The target is a bacterial transporter, possibly a single domain of it: MSQFIATIKKINSIDSLNIVEFSFCNQTLKMMSLDLSKDVQIDKKVKLSVNPSNIIIAKDFFGEISLSNQLVATINSIENGELLSSVILNIENIYFESIITVDSSKRMNLQKGDKVTMLIKASNLSIEEILND

The starting binder is a 116-residue nanobody: QVQLVESGGGLVQPRGSLRLSCAASGFEVDFFYYSWYRQAPGKEREMVSTIGLSIGSTNYSDSVKGRFTISRDNAKNTVYLHMNSLKPEDTAVYYCNALTSSSEPWGQGTQVTVSS

In silico complex, binder last:
Amino acid sequence: MSQFIATIKKINSIDSLNIVEFSFCNQTLKMMSLDLSKDVQIDKKVKLSVNPSNIIIAKDFFGEISLSNQLVATINSIENGELLSSVILNIENIYFESIITVDSSKRMNLQKGDKVTMLIKASNLSIEEILND
Amino acid sequence: QVQLVESGGGLVQPRGSLRLSCAASGFEVDFFYYSWYRQAPGKEREMVSTIGLSIGSTNYSDSVKGRFTISRDNAKNTVYLHMNSLKPEDTAVYYCNALTSSSEPWGQGTQVTVSS
């Protein structure tokens, strides 16, 4: 699991659907949730999580993508296994692991130092913990 | 705060063996990989070996391939460097390093001396 800290900035709700916006490294993240704890409140810090298999990497891609979370990152390192690759992404010294197929890593020619876009669907972010003062 | 503590260094004769340990403590981060580095007097710190935690791939510098083996004991949060066929050129301070979700901690180092 990739976990990181963000601050709640906005909550938009219609019926059971909630779109929560966070500040992370001066960028905005969005999470879609069908149920929120009452403790989820603006300006609270939270620990967010995302499954490494749900972190998508785009390199030299032009066009529109419906994934809400699009963060500029640098590839820190790549570990190639038999079927899967672990790609470590760096955003301002916060590190994320993306698990992709080794075929994809090779096809995209992913290398340490590459500037890429880290993509996360809003429904794939979760609040793991609300951090108390 | 993550802390790494190396142990197992010492004086050893050529062609001997030694096992270094790196114990990790102080958690609430994700660990991605551990590495061993070494620094001989008058030289720059150099990578020796790396082990990835998700896939378990290992990597070795050319100077140690076939002689050193990196491994991990998940139950103890400990990484090992098994050093065989030691040479005087392996004399150095050995450092453990990890990459976590928020930091890249280093240990204090452990001295390995291979007598001539």

The site consists mostly of beta strands. With each chain numbered sequentially, binder F32 and L99 lie against target I88 and Y95, and binder I55 covers target E79, L84, S85 and S86. Binder S54 and S57 hydrogen-bond to target E97 and E79 respectively, binder S101 pairs its backbone with that of target Y95, and binder E28 forms a salt bridge with target K47. All structures and binding effects here are computed predictions, not experimental findings.

## Mutant 1

With D to N at position 30, S to I at 54 and S to G at 103, the binder is predicted to grip the target far worse than the starting design. No reliable pose emerges. Binder D30 normally hydrogen-bonds to the target Q3 backbone, while S103 has no steady partner. Isoleucine cannot keep the bond from binder S54 to target E97, a plausible cause that this combination cannot isolate.

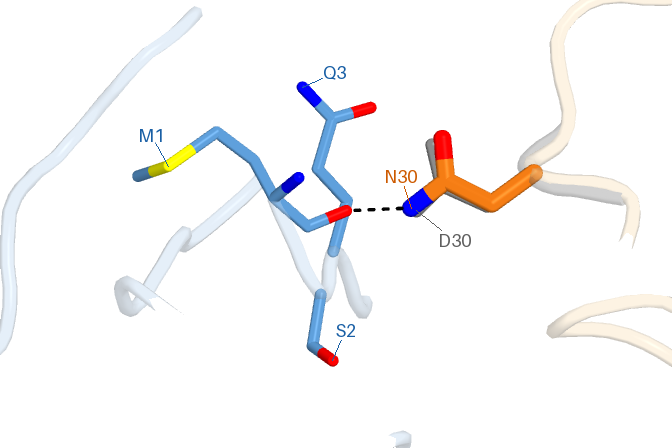
D to N at position 30 near target M1, S2 and Q3, with the old side chain gray, the new one orange and target residues blue. These views use one predicted model apiece and draw its polar contacts as dashes; the discussion ignores those that don't recur across predictions.

## Mutant 2

Following F to L at position 32, G to T at 52 and G to Q at 56, the binder is expected to hold about as tightly as the starting design, which remains the current lead. Binder L32 keeps target I88 and Y95 but loses F96 and E97. Binder T52 gains packing against target E79, while position 56 loses its backbone hydrogen bond there. Gains and losses may cancel.

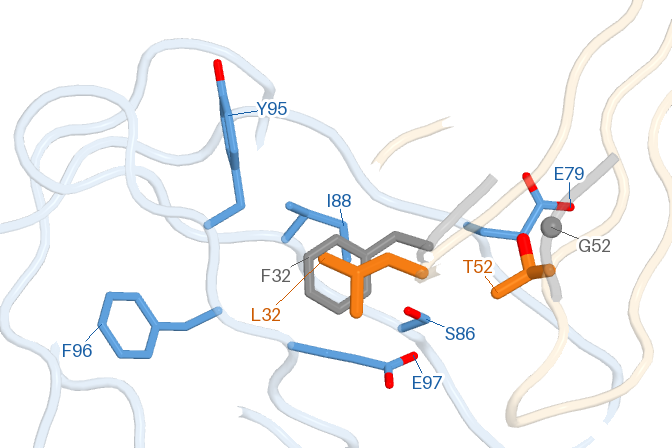
F to L at position 32 and G to T at 52, with target E79, S86, I88 and Y95 to E97.

## Mutant 3

The predicted effect on affinity of G to N at position 52 is beneficial. Where glycine only grazes target E79, asparagine rests against it and hydrogen-bonds to target S86. Other hydrogen bonds shift, but filling unused space probably explains the gain. This becomes the current lead.

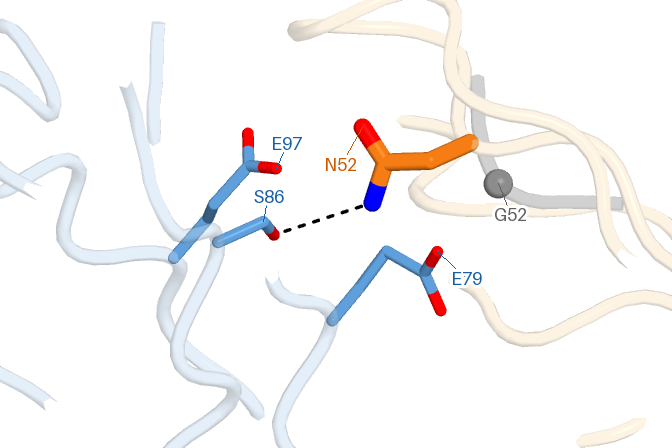
G to N at position 52, with target E79, S86 and E97.

## Mutant 4

The binder bearing N to D at position 59 and S to F at 102 is modelled to engage the target more tightly than the current lead. Binder S102 hardly reaches the target, whereas F102 settles against target Q3, F4, I5 and I94, a largely hydrophobic patch. Binder D59 trades a hydrogen bond to target E79 for a nearby like charge, so the ring is the likelier contributor, though neither substitution is tested alone. Both carry forward.

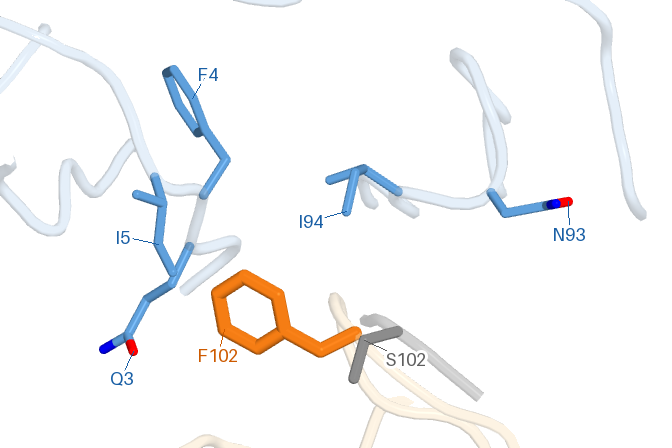
S to F at position 102, with target Q3, F4, I5, N93 and I94.

## Mutant 5

N to W at position 52, within CDR2, is predicted to favor binding. The hydrogen bond to target S86 goes, but the indole spreads across target S77, I78, E79, S86 and I88. Broad packing seems worth more here than the polar contact. The current lead now carries W52.

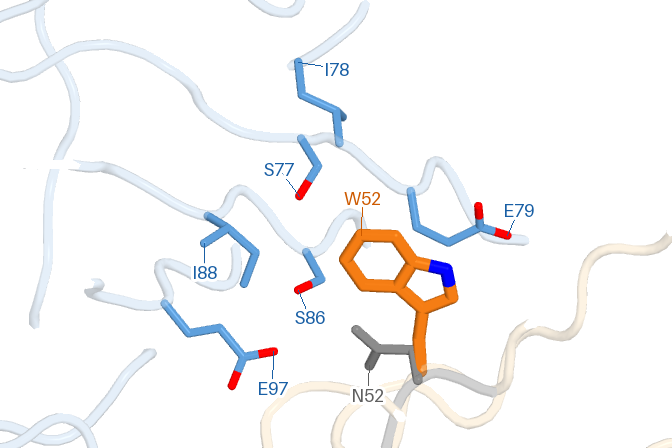
N to W at position 52, with target S77 to E79, S86, I88 and E97.

## Mutant 6

The predicted effect of F to L at position 32, I to E at 55 and S to N at 101 is that binding gets much weaker. There is no dependable pose to inspect. Binder L32 is tolerated in mutant 2, which casts suspicion on the other two. Glutamate would put a negative charge where binder I55 meets target E79 and L84, and asparagine may not fit where binder S101 bonds to the target backbone.

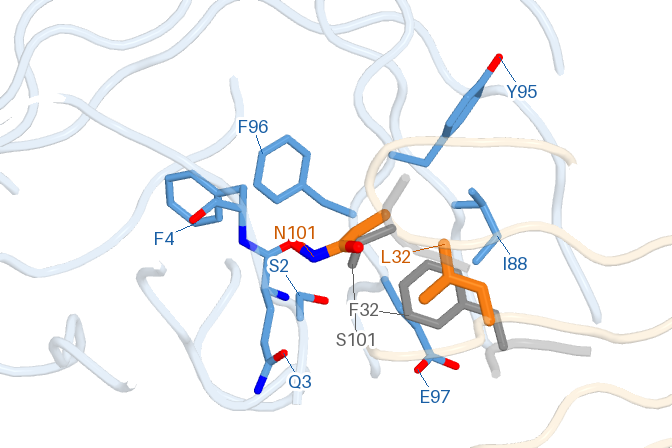
S to N at position 101 and F to L at 32, with target S2 to F4, I88 and Y95 to E97.

## Mutant 7

With F to P at position 31, Y to F at 33 and T to G at 100, the binder is expected to grip better, and all three carry forward. The contacts do not explain why: before and after, binder position 31 has no steady partner, and 33 and 100 only brush the target. Proline and glycine might favor a suitable loop shape.

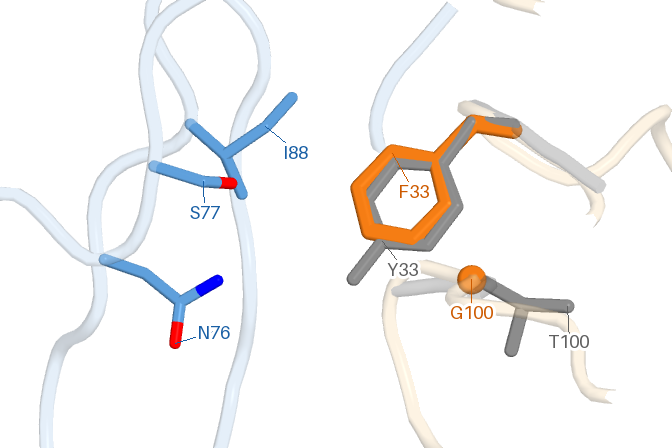
Y to F at position 33 and T to G at 100, with target N76, S77 and I88.

## Mutant 8

Following W to K at position 52, the binder is predicted to hold far less tightly. Lysine still meets target E79 and S86, and bonds to the S86 backbone, but loses S77, I78 and I88. Binder I55 also sheds packing. Apparently a positive charge near an acidic residue cannot replace the broad ring.

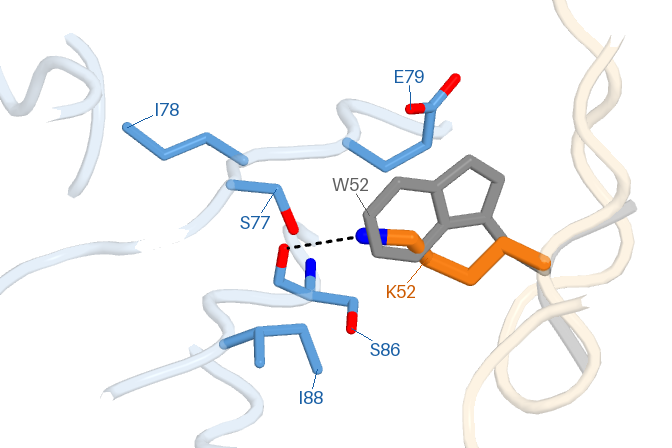
W to K at position 52, with target S77 to E79, S86 and I88.

## Mutant 9

The computed effect on affinity of S to R at position 101 is strongly detrimental. Backbone pairing with target Y95 survives, but serine's side-chain hydrogen bonds to the target Q3 and Y95 backbones vanish, along with its packing against Q3. Arginine is probably too long for this spot.

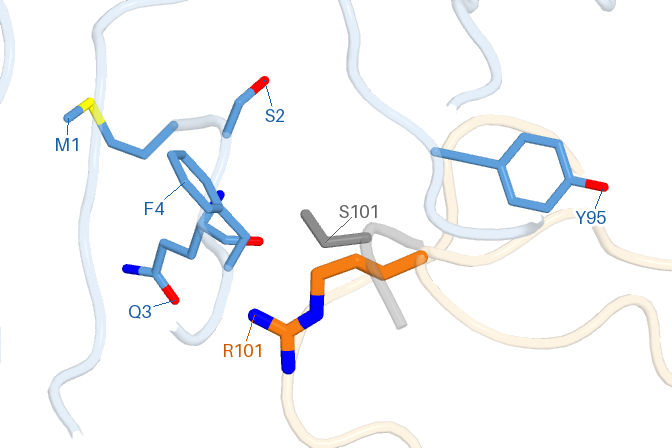
S to R at position 101, with target M1 to F4 and Y95.

## Mutant 10

The binder bearing T to K at position 58 is expected to engage the target about as tightly as the current lead. Threonine only skims target E79, and lysine finds no lasting partner, so the added charge seems to go unused. The current lead keeps T58.

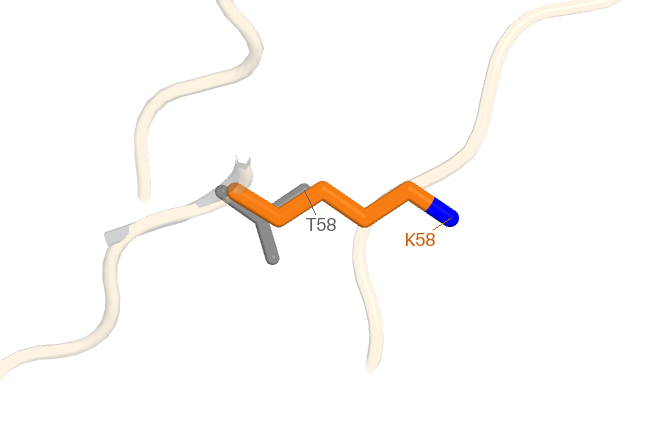
T to K at position 58, with no target residue near enough to draw.

## Mutant 11

S to Y at position 57, within CDR2, is predicted to strongly disfavor binding. Serine sits against target E79, while tyrosine meets target G81 instead. Binder F33 gains contacts, but binder W52 loses target S77, I78 and I88, suggesting that the added bulk shifts the pose at tryptophan's expense.

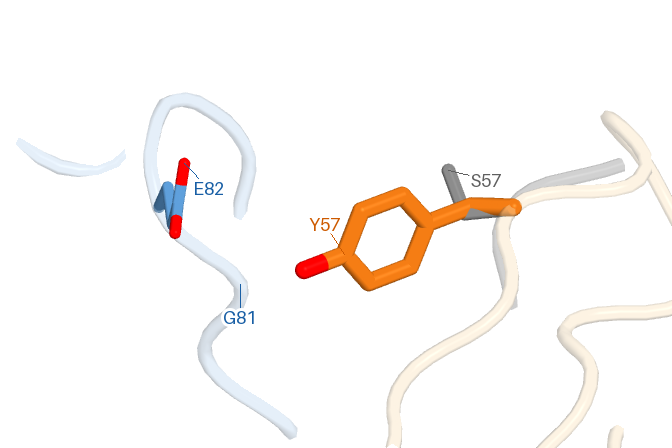
S to Y at position 57 near target G81 and E82, with the old binder laid onto the new pose.

## Mutant 12

The expected effect of F to P at position 32 is that binding gets far weaker. Proline retains target I88 and E97 but gives up S2, Y95 and F96. Since leucine keeps target Y95 and is tolerated in mutant 2, losing that contact or constraining the backbone may matter more than losing aromaticity.

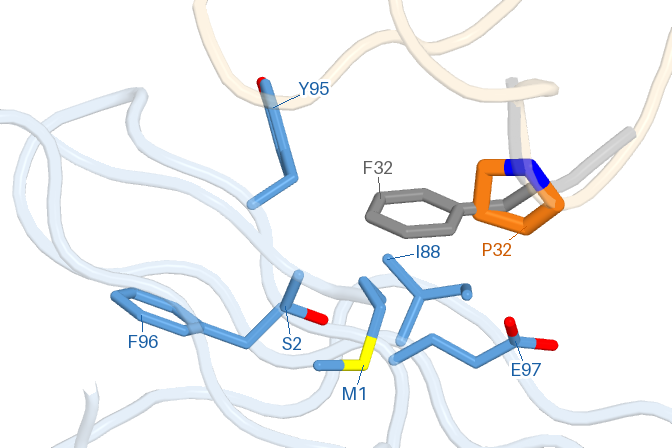
F to P at position 32, with target M1, S2, I88 and Y95 to E97.

## Mutant 13

With W to N at position 52 and G to L at 100, the predicted grip is far worse. Binder N52 offers hydrogen bonds to target S86 and E97 in place of tryptophan's wide packing, a poor trade judging by mutant 5. Binder L100, like glycine, only grazes target Y95, but could add a cost through loop shape.

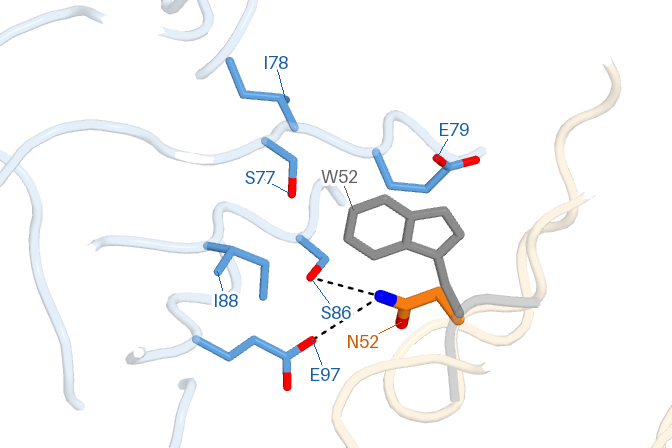
W to N at position 52, with target S77 to E79, S86, I88 and E97.

## Mutant 14

Following D to N at position 59 and F to S at 102, the binder is expected to hold less tightly. This reverses mutant 4. Binder N59 regains its hydrogen bond to target E79, but S102 abandons target Q3, F4, I5 and K47 and scarcely reaches I94. The restored bond apparently cannot cover the lost packing.

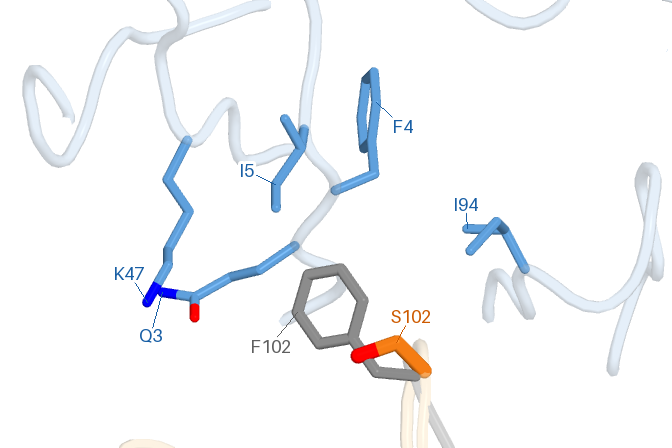
F to S at position 102, with target Q3 to I5, K47 and I94.

## Mutant 15

The modelled effect on affinity of I to A at position 55 and F to Y at 102 is strongly detrimental. Alanine loses nearly all of isoleucine's contact with target E79, L84 to S86 and I99. Tyrosine keeps target F4 and I94 and bonds to the I5 backbone, but loses Q3 and K47. The truncation looks more damaging, although either substitution could contribute.

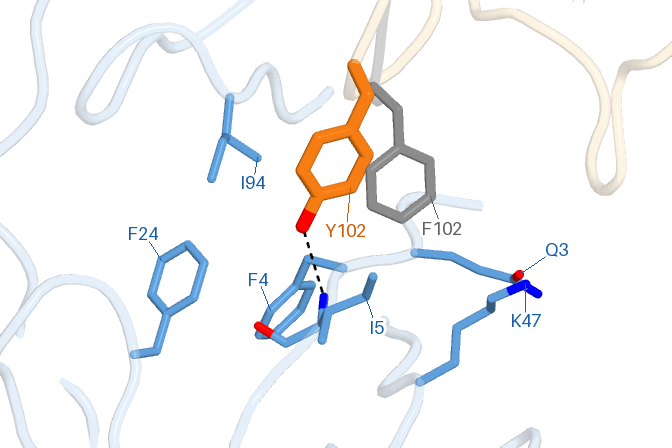
F to Y at position 102, with target Q3 to I5, F24, K47 and I94.

## Mutant 16

The binder bearing S to G at position 101 is predicted to engage the target less tightly than the current lead. Glycine preserves backbone pairing with target Y95 but has no hydroxyl to bridge the target Q3 and Y95 backbones. Together with the larger penalty for arginine, this suggests that both the hydroxyl and small size matter.

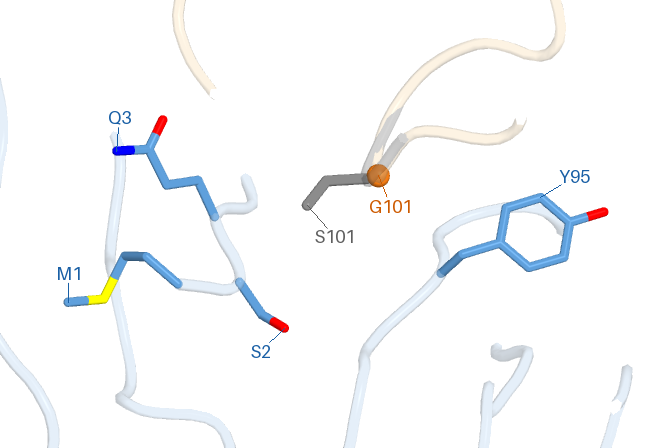
S to G at position 101, with target M1 to Q3 and Y95.

## What this target wants

The best design is mutant 7, with a confidently modelled interface and far better predicted binding than the start: QVQLVESGGGLVQPRGSLRLSCAASGFEVDPFFYSWYRQAPGKEREMVSTIWLSIGSTDYSDSVKGRFTISRDNAKNTVYLHMNSLKPEDTAVYYCNALGSFSEPWGQGTQVTVSS

It differs from the starting binder by carrying P31, F33, W52, D59, G100 and F102.

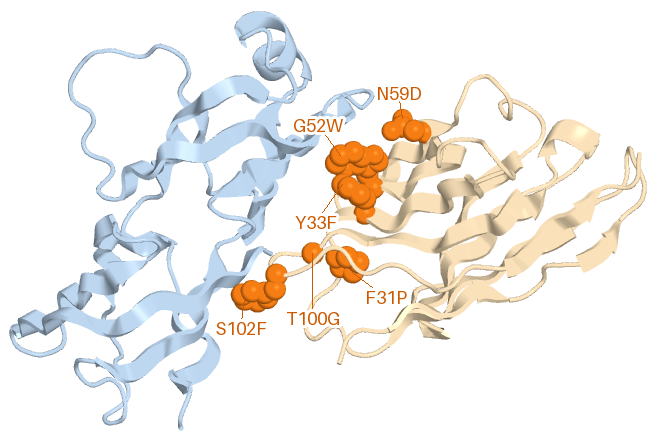
The final complex, with the target pale blue, the binder pale orange and side chains that differ from the start as orange spheres.

The predictions favor broad hydrophobic packing across the target's strands. Tryptophan at binder position 52, spanning target S77 to E79, S86 and I88, has the most direct support. Binder F32 over target I88 and Y95 also appears important, though leucine may serve. Support for binder I55 by target L84 and I99, and for binder F102 by target F4, I5 and I94, comes only from combined substitutions. The best-supported polar side chain is binder S101, small enough to bridge the target Q3 and Y95 backbones.

On the binder, the predictions argue against trading W52 for a polar or charged residue, proline at 32, a bulky ring at 57, and either enlarging or removing the side chain at 101. More tentatively, they disfavor a small or acidic residue at 55 and a small polar one at 102.